Nanobody mutants against a ricin B lectin domain

The target is a ricin B lectin domain-containing protein from Roseimaritima: MRIVILCPDGEHYVGAQENGLLYAQPTSARCWEKFQLEELSDGRFALKTIECHPLPNQYVRAEAGGGGNLIADRTQPDEHEKFTLESLPEGRLAIRTVNDLYWRADQSGGGALDCGATVPDAWEAFTIQLV

The starting nanobody, numbered sequentially along the chain, is: EVQLVESGGGLVQTGDSLRLSCAASGSNVMSNPVAWFRQAPGKQRELVARVDSDGSLKYADFAKVRFTISRDTAKQTVYLQMSSLRPEDTAVYYCAVRVGHRDYWGQGTQVTVSS

Predicted structure:
Amino acid sequence: MRIVILCPDGEHYVGAQENGLLYAQPTSARCWEKFQLEELSDGRFALKTIECHPLPNQYVRAEAGGGGNLIADRTQPDEHEKFTLESLPEGRLAIRTVNDLYWRADQSGGGALDCGATVPDAWEAFTIQLV
Amino acid sequence: EVQLVESGGGLVQTGDSLRLSCAASGSNVMSNPVAWFRQAPGKQRELVARVDSDGSLKYADFAKVRFTISRDTAKQTVYLQMSSLRPEDTAVYYCAVRVGHRDYWGQGTQVTVSS
């Protein structure tokens, strides 16, 4: 299922840079901001870059299972590449890593992206859209 | 800068109870969302319990019967009361607080449960 991930500010997208490092600066959803979302047998999800990305078909990995960067650099989903989608109010979603930390867009978008948040508050409330 | 100090860990036997404390420097720190996490050797860190600013509680499944999180804002301290301890509860226990958009962590306290 092909998706984009809209940051909490409603204006920026999550993208994978050409070296695989995820960030939250893009304002349009082109090749680097589209991911393939895969539902796994245990109900968790994996995300991978699409064919037109400079690093195609790479799974997003949470460094140390959460707490650091998000990097699209894996060919197979193992524990650090598996995420839980948690419902938040107003149709938003928190994205939780295997060690129970959350994705966070600095300043709600337009900057850095990490996966070290201990609670899902305003900077951790993303929107997933089918494309 | 926010500083958190955990205490109350130690070596106990299966079936024992133990209360962990997490004390914050300054005022108004522990009115924010606070959580306990644990990490056993070779395992992923995991949430144990969280108390949000409005007093809402969240517990991991393994904790919801045997553990209780509580908060004393006057003392700027959060507690984890653990009962019916098992060897599987052996881990370093960390407290963390969300202040604004930043997360602050303590250094952890070791809990070891012998069989």
């Amino acid at each position: 299922m092909r998706i984009v991930i809209l940051c909490p500010d409603g204006e920026h997208y999550v993208g994978a840079q050409e070296n695989g490092l995820l960030y939250a600066q893009p304002t349009s959803a082109r090749c680097w901001e589209k991911f393939q979302l895969e539902e796994l047998s245990d109900g968790r999800f994996a995300l991978k870059t699409i064919e037109c990305h400079p690093l195609p078909n790479q799974y997003v990995r949470a460094e140390a299972g959460g707490g650091g960067n998000l990097i699209a650099d894996r060919t197979q989903p193992d524990e650090h590449e598996k995420f839980t989608l948690e419902s938040l109010p107003e149709g938003r979603l928190a994205i939780r890593t295997v060690n129970d930390l959350y994705w966070r867009a600095d300043q709600s978008g337009g900057g850095a992206l990490d996966c070290g948040a201990t609670v899902p508050d305003a900077w951790e409330a993303f929107t997933i859209q089918l494309v | 800068e926010v500083q958190l100090v955990e205490s109350g860990g130690g070596l106990v036997q299966t079936g024992d109870s133990l209360r962990l404390s997490c004390a914050a420097s300054g005022s108004n720190v522990m009115s924010n969302p606070v959580a306990w996490f644990r990490q056993a050797p070779g395992k992923q860190r995991e949430l144990v319990a969280r108390v949000d600013s409005d007093g809402s509680l969240k517990y991991a499944d393994f904790a919801k019967v045997r553990f209780t999180i509580s908060r004393d804002t006057a003392k700027q301290t959060v507690y984890l009361q653990m009962s019916s301890l098992r060897p599987e509860d052996t881990a370093v226990y960390y407290c963390a607080v969300r202040v604004g958009h930043r997360d602050y962590w303590g250094q952890g306290t070791q809990v070891t449960v012998s069989s």

All structures and binding outcomes here are computed predictions, and none comes from an experiment.

Problem: With the starting nanobody as the template, the design to beat, what does R50S in CDR2 do?

Solution: The mutant underperforms badly in silico. R50 rests against the target's V119, whereas with serine no reliable complex emerges. Serine may be too short to supply that contact.

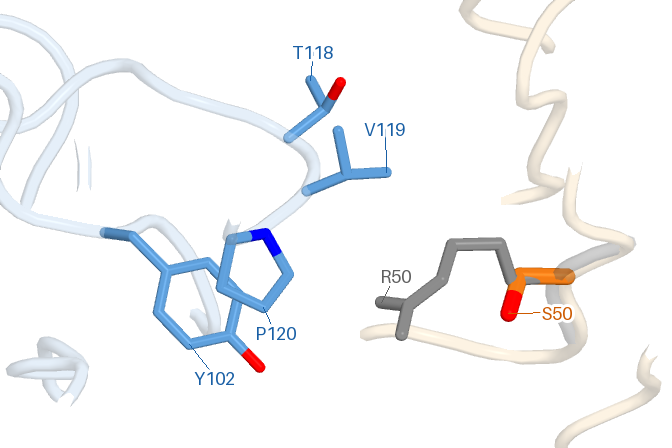
R50S laid onto the template's pose near target Y102, T118, V119 and P120, with the old side chain gray, the new one orange and target residues blue. Only one of the repeated predictions is pictured each time, with dashes for its possible hydrogen bonds; the discussion ignores those that don't recur across predictions.

Problem: How does D103L in CDR3 fare?

Solution: It falls far below the template in silico. D103 forms a salt bridge with the target's R104, lies against A117 and T118, and hydrogen bonds to T118's side chain and backbone. Leucine's side chain can make none of these polar links, which may be why its binding mode is uncertain.

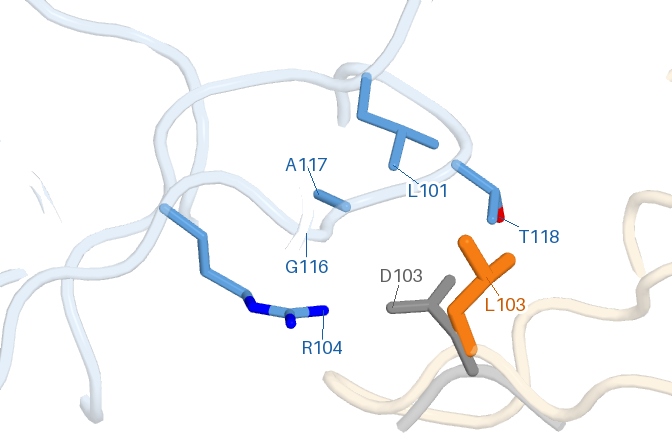
D103L laid onto the template's pose near target R104, A117 and T118.

Problem: What about D103N?

Solution: This mutant also underperforms by a wide margin in silico and cannot be placed with confidence. Asparagine keeps aspartate's size and can hydrogen bond, but it is neutral. Together with leucine, it suggests that a negative charge facing the target's R104 matters.

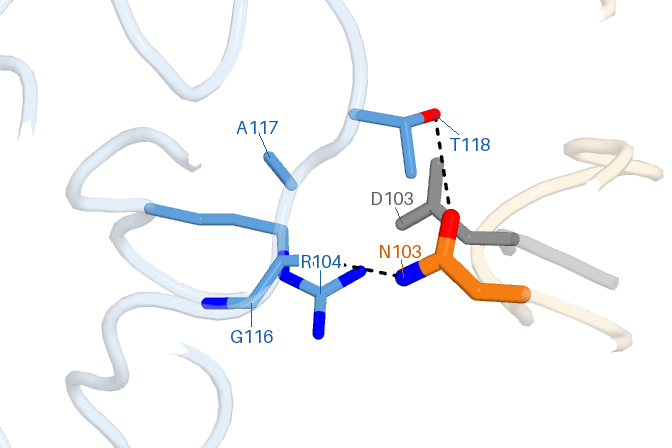
D103N near target R104, G116, A117 and T118.

Problem: What follows from P33A in CDR1?

Solution: The mutant underperforms in silico. Proline and alanine both just graze the target's V119, and binder R45 gains a backbone hydrogen bond to the target's N99. These contacts don't explain the decline; proline's rigid ring may help to shape the loop.

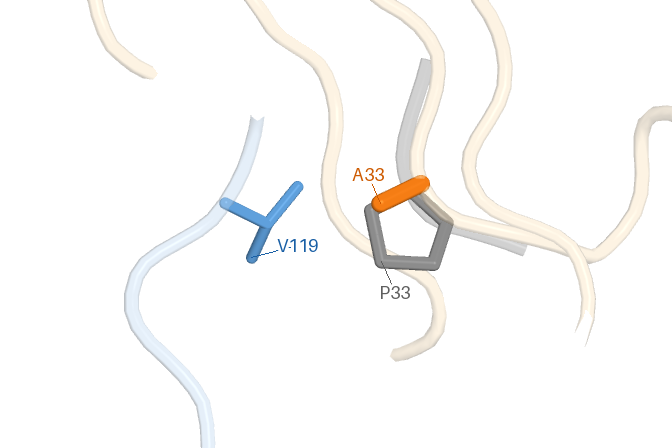
P33A beside target V119.

Problem: How does R98L in CDR3 compare with the template?

Solution: In silico it underperforms severely. Although R98 sits near the like-charged R104 of the target, it forms a salt bridge with E124, leans on V119 and hydrogen bonds to that residue's backbone. Leucine yields no dependable complex, probably because it offers only nonpolar contact.

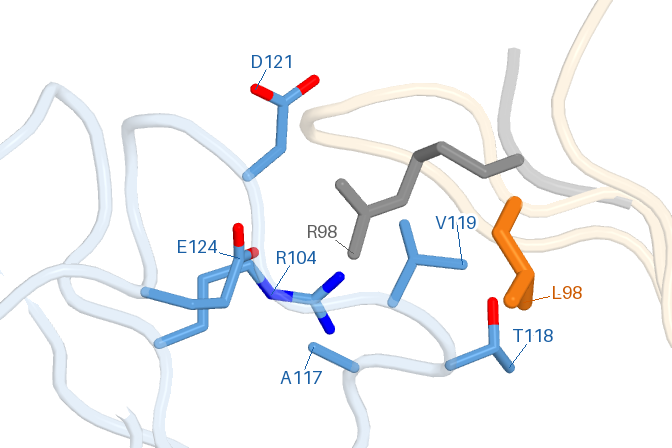
R98L laid onto the template's pose near target R104, V119 and E124.

Problem: What happens with R50M?

Solution: The mutant lands far behind the template in silico. Methionine is long and flexible and could in principle cover the target's V119 as arginine does, yet no trustworthy pose results. Length alone seems insufficient.

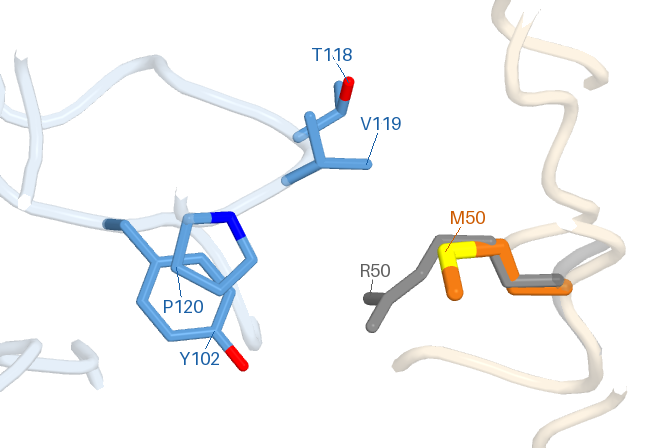
R50M near target Y102, T118, V119 and P120.

Problem: What is the effect of N28D in CDR1?

Solution: It outperforms the template in silico and takes its place. Neither asparagine nor aspartate keeps steady contact with the target. The difference appears at binder R50, which now hydrogen bonds to the target's Y102 and nestles against Y102 and P120. The benefit is presumably indirect, though the contacts don't reveal how the new charge brings it about.

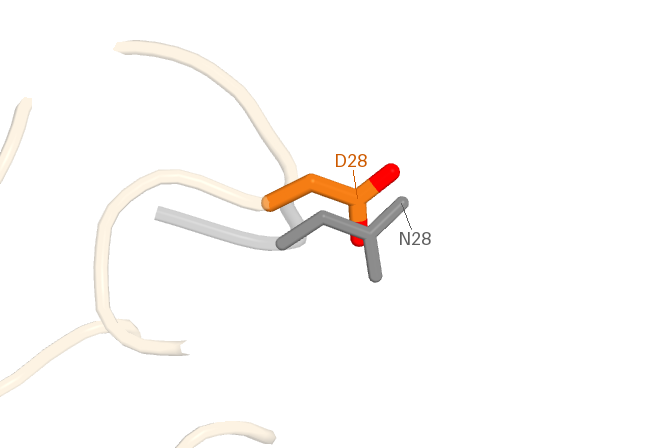
N28D, with no target residue close enough to be drawn.

Problem: With D28 carried forward, how does R50T fare?

Solution: It underperforms heavily in silico, and its position on the target is unresolved. Threonine has a hydroxyl group but probably lacks the reach for R50's contacts with the target's Y102 and P120.

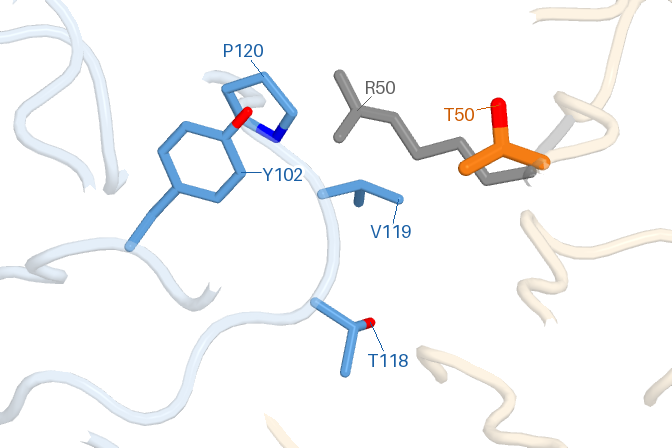
R50T laid onto the template's pose near target Y102, V119 and P120.

Problem: What does A96H in CDR3 do?

Solution: The mutant trails the template by a long way in silico. A96 only brushes the target's T118, and histidine gives no credible complex. Its ring may crowd a spot where binder F37, D103 and W105 already gather around T118.

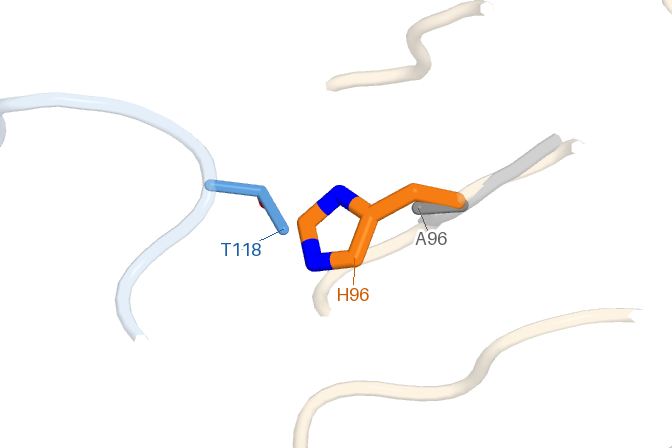
A96H laid onto the template's pose beside target T118.

Problem: How about R98E?

Solution: It greatly underperforms in silico, with no convincing pose. Glutamate might pair with the target's R104, but it would repel E124, and it cannot donate arginine's hydrogen bond to the V119 backbone. Those two links appear to matter more than relieving the like charge.

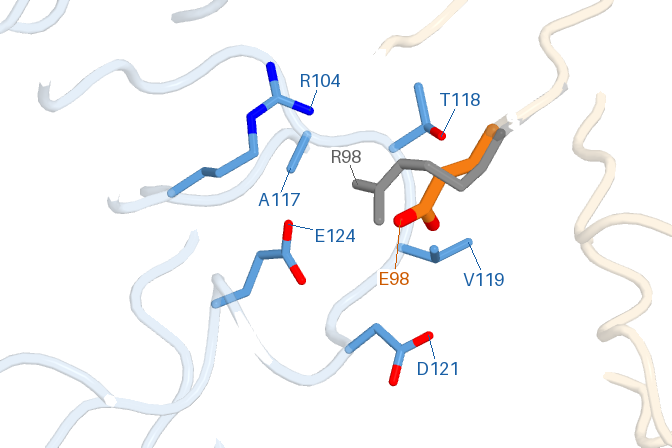
R98E laid onto the template's pose near target R104, V119, D121 and E124.

Problem: What comes of R50Y?

Solution: In silico, the mutant underperforms by a large margin. An aromatic ring could plausibly lie against the target's Y102 and P120, as R50 does, but the complex is poorly defined. With serine, methionine and threonine faring similarly, the position seems to need arginine's combination of reach, charge and hydrogen bonding.

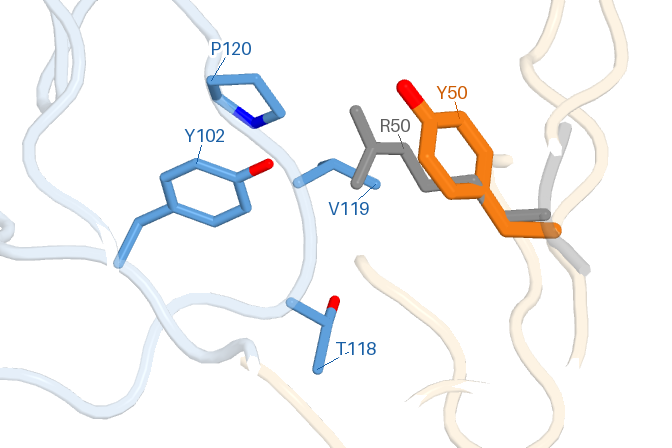
R50Y near target Y102, T118, V119 and P120.

Problem: How does R98Y perform?

Solution: It underperforms the template in silico. Tyrosine hydrogen bonds to the target's R104 and E124 and presses against both, as well as V119 and D121, while binder A96 settles onto T118. However, the E124 salt bridge and the bond to the V119 backbone are gone, and the broader contact apparently does not make up for them.

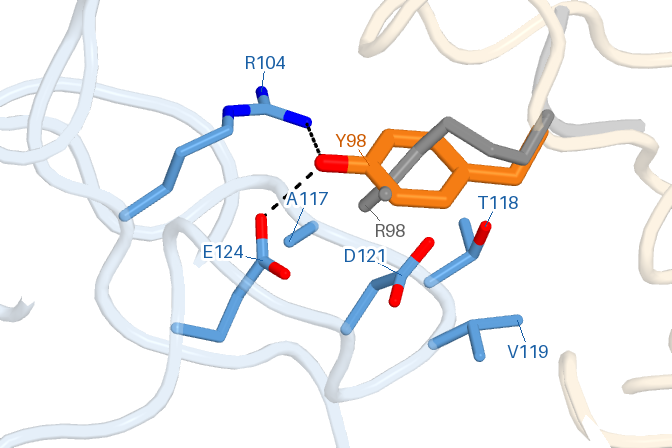
R98Y near target R104, V119, D121 and E124.

Problem: What is the result of P33R?

Solution: The mutant underperforms sharply in silico. In this template P33 rests on the target's V119; arginine keeps that contact and adds a salt bridge to D121. Meanwhile, binder R50 shifts to V119 and loses its hold on Y102 and P120, hydrogen bond included. That disturbance may cost more than the salt bridge earns.

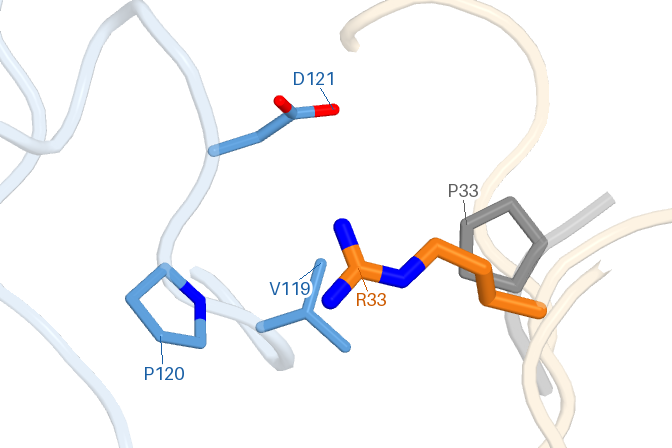
P33R near target V119, P120 and D121.

Problem: Where does R98K stand against the template?

Solution: It outperforms in silico and becomes the new template. Lysine retains the salt bridge to the target's E124 and the hydrogen bond to the V119 backbone, remains near R104, and gives up arginine's packing against V119. No contact is gained, so the cause is unclear, though a smaller charged tip may fit more comfortably here.

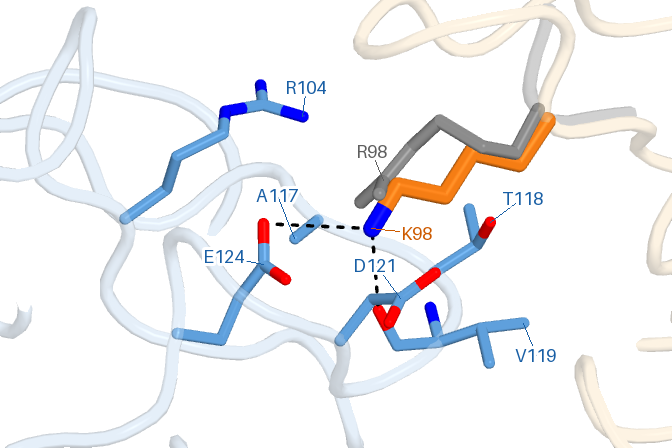
R98K near target R104, V119 and E124.

Problem: With D28 and K98 in place, what does H101Y in CDR3 do?

Solution: It falls well short of the template in silico, underperforming by a wide margin. Like histidine, tyrosine lies against the target's W123 and keeps a backbone hydrogen bond to R104. Elsewhere, binder R45 gains a backbone hydrogen bond to the target's N99, and binder R50 stops packing against Y102. That loss may contribute, but the contacts hardly account for so large a drop.

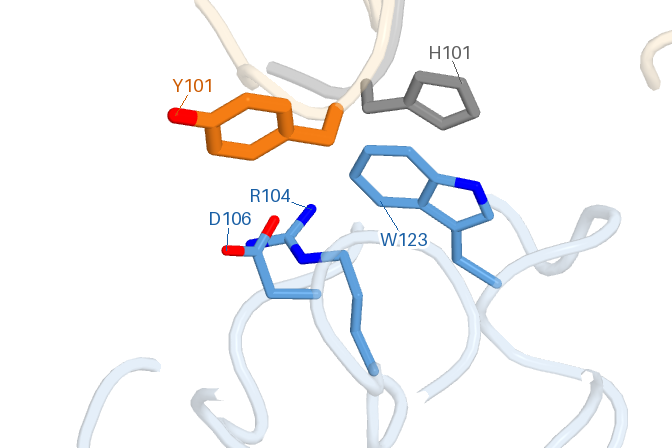
H101Y near target R104, D106 and W123.

Problem: How does P33I fare?

Solution: The mutant underperforms steeply in silico. Isoleucine meets the target's V119 as proline does, and binder R50 and K98 also close in on it. However, R50 loses its packing against the target's Y102 and P120, and binder S53 loses a hydrogen bond to D121. As with arginine at position 33, the larger side chain seems to unsettle its neighbours.

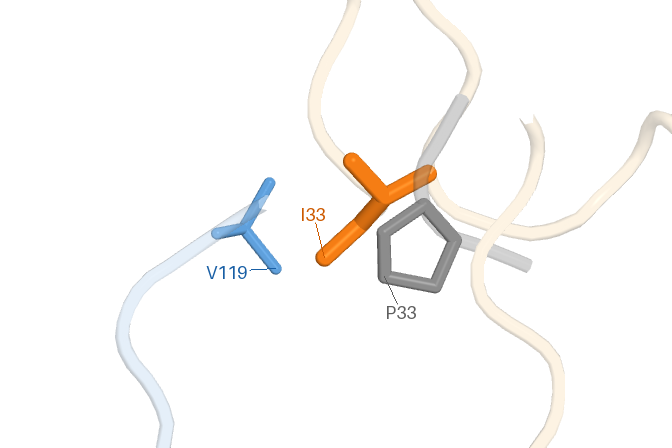
P33I beside target V119.

The best design overall carries N28D and R98K and outperforms the starting nanobody in silico, with a confidently predicted interface: EVQLVESGGGLVQTGDSLRLSCAASGSDVMSNPVAWFRQAPGKQRELVARVDSDGSLKYADFAKVRFTISRDTAKQTVYLQMSSLRPEDTAVYYCAVKVGHRDYWGQGTQVTVSS

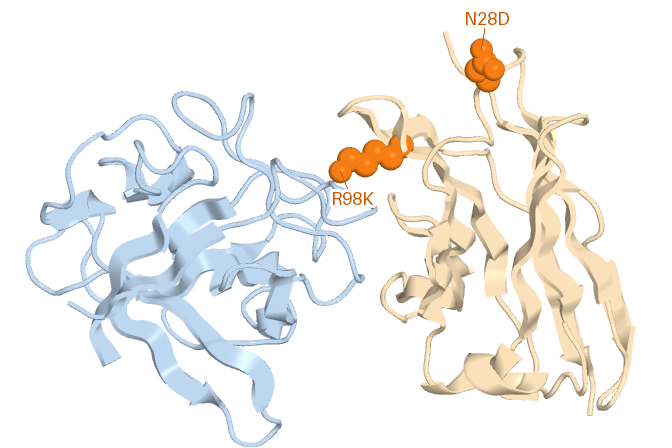
The whole final complex, with the target pale blue, the binder pale orange and the side chains that differ from the start as orange spheres.

For this target's loops, the predictions favor an acidic residue at binder position 103, facing the target's R104 and T118, and a positive one at 98, reaching E124 and the V119 backbone, with lysine ahead of arginine. They favor arginine at 50 against the target's Y102 and P120, proline at 33 beside V119, histidine over tyrosine at 101 against W123, and a small alanine at 96. Aspartate is preferred at 28, despite making no steady contact.

The framework supplies further contacts, though these positions are not varied. Binder F37 and W105 cover the target's L101 and T118, binder L47 meets D100, and binder Q44 hydrogen bonds to H80.

The predictions argue against removing the charges at binder positions 50, 98 and 103, adding bulk at 33, 96 or 101, and accepting new contacts that pull R50 away from the target's Y102 and P120.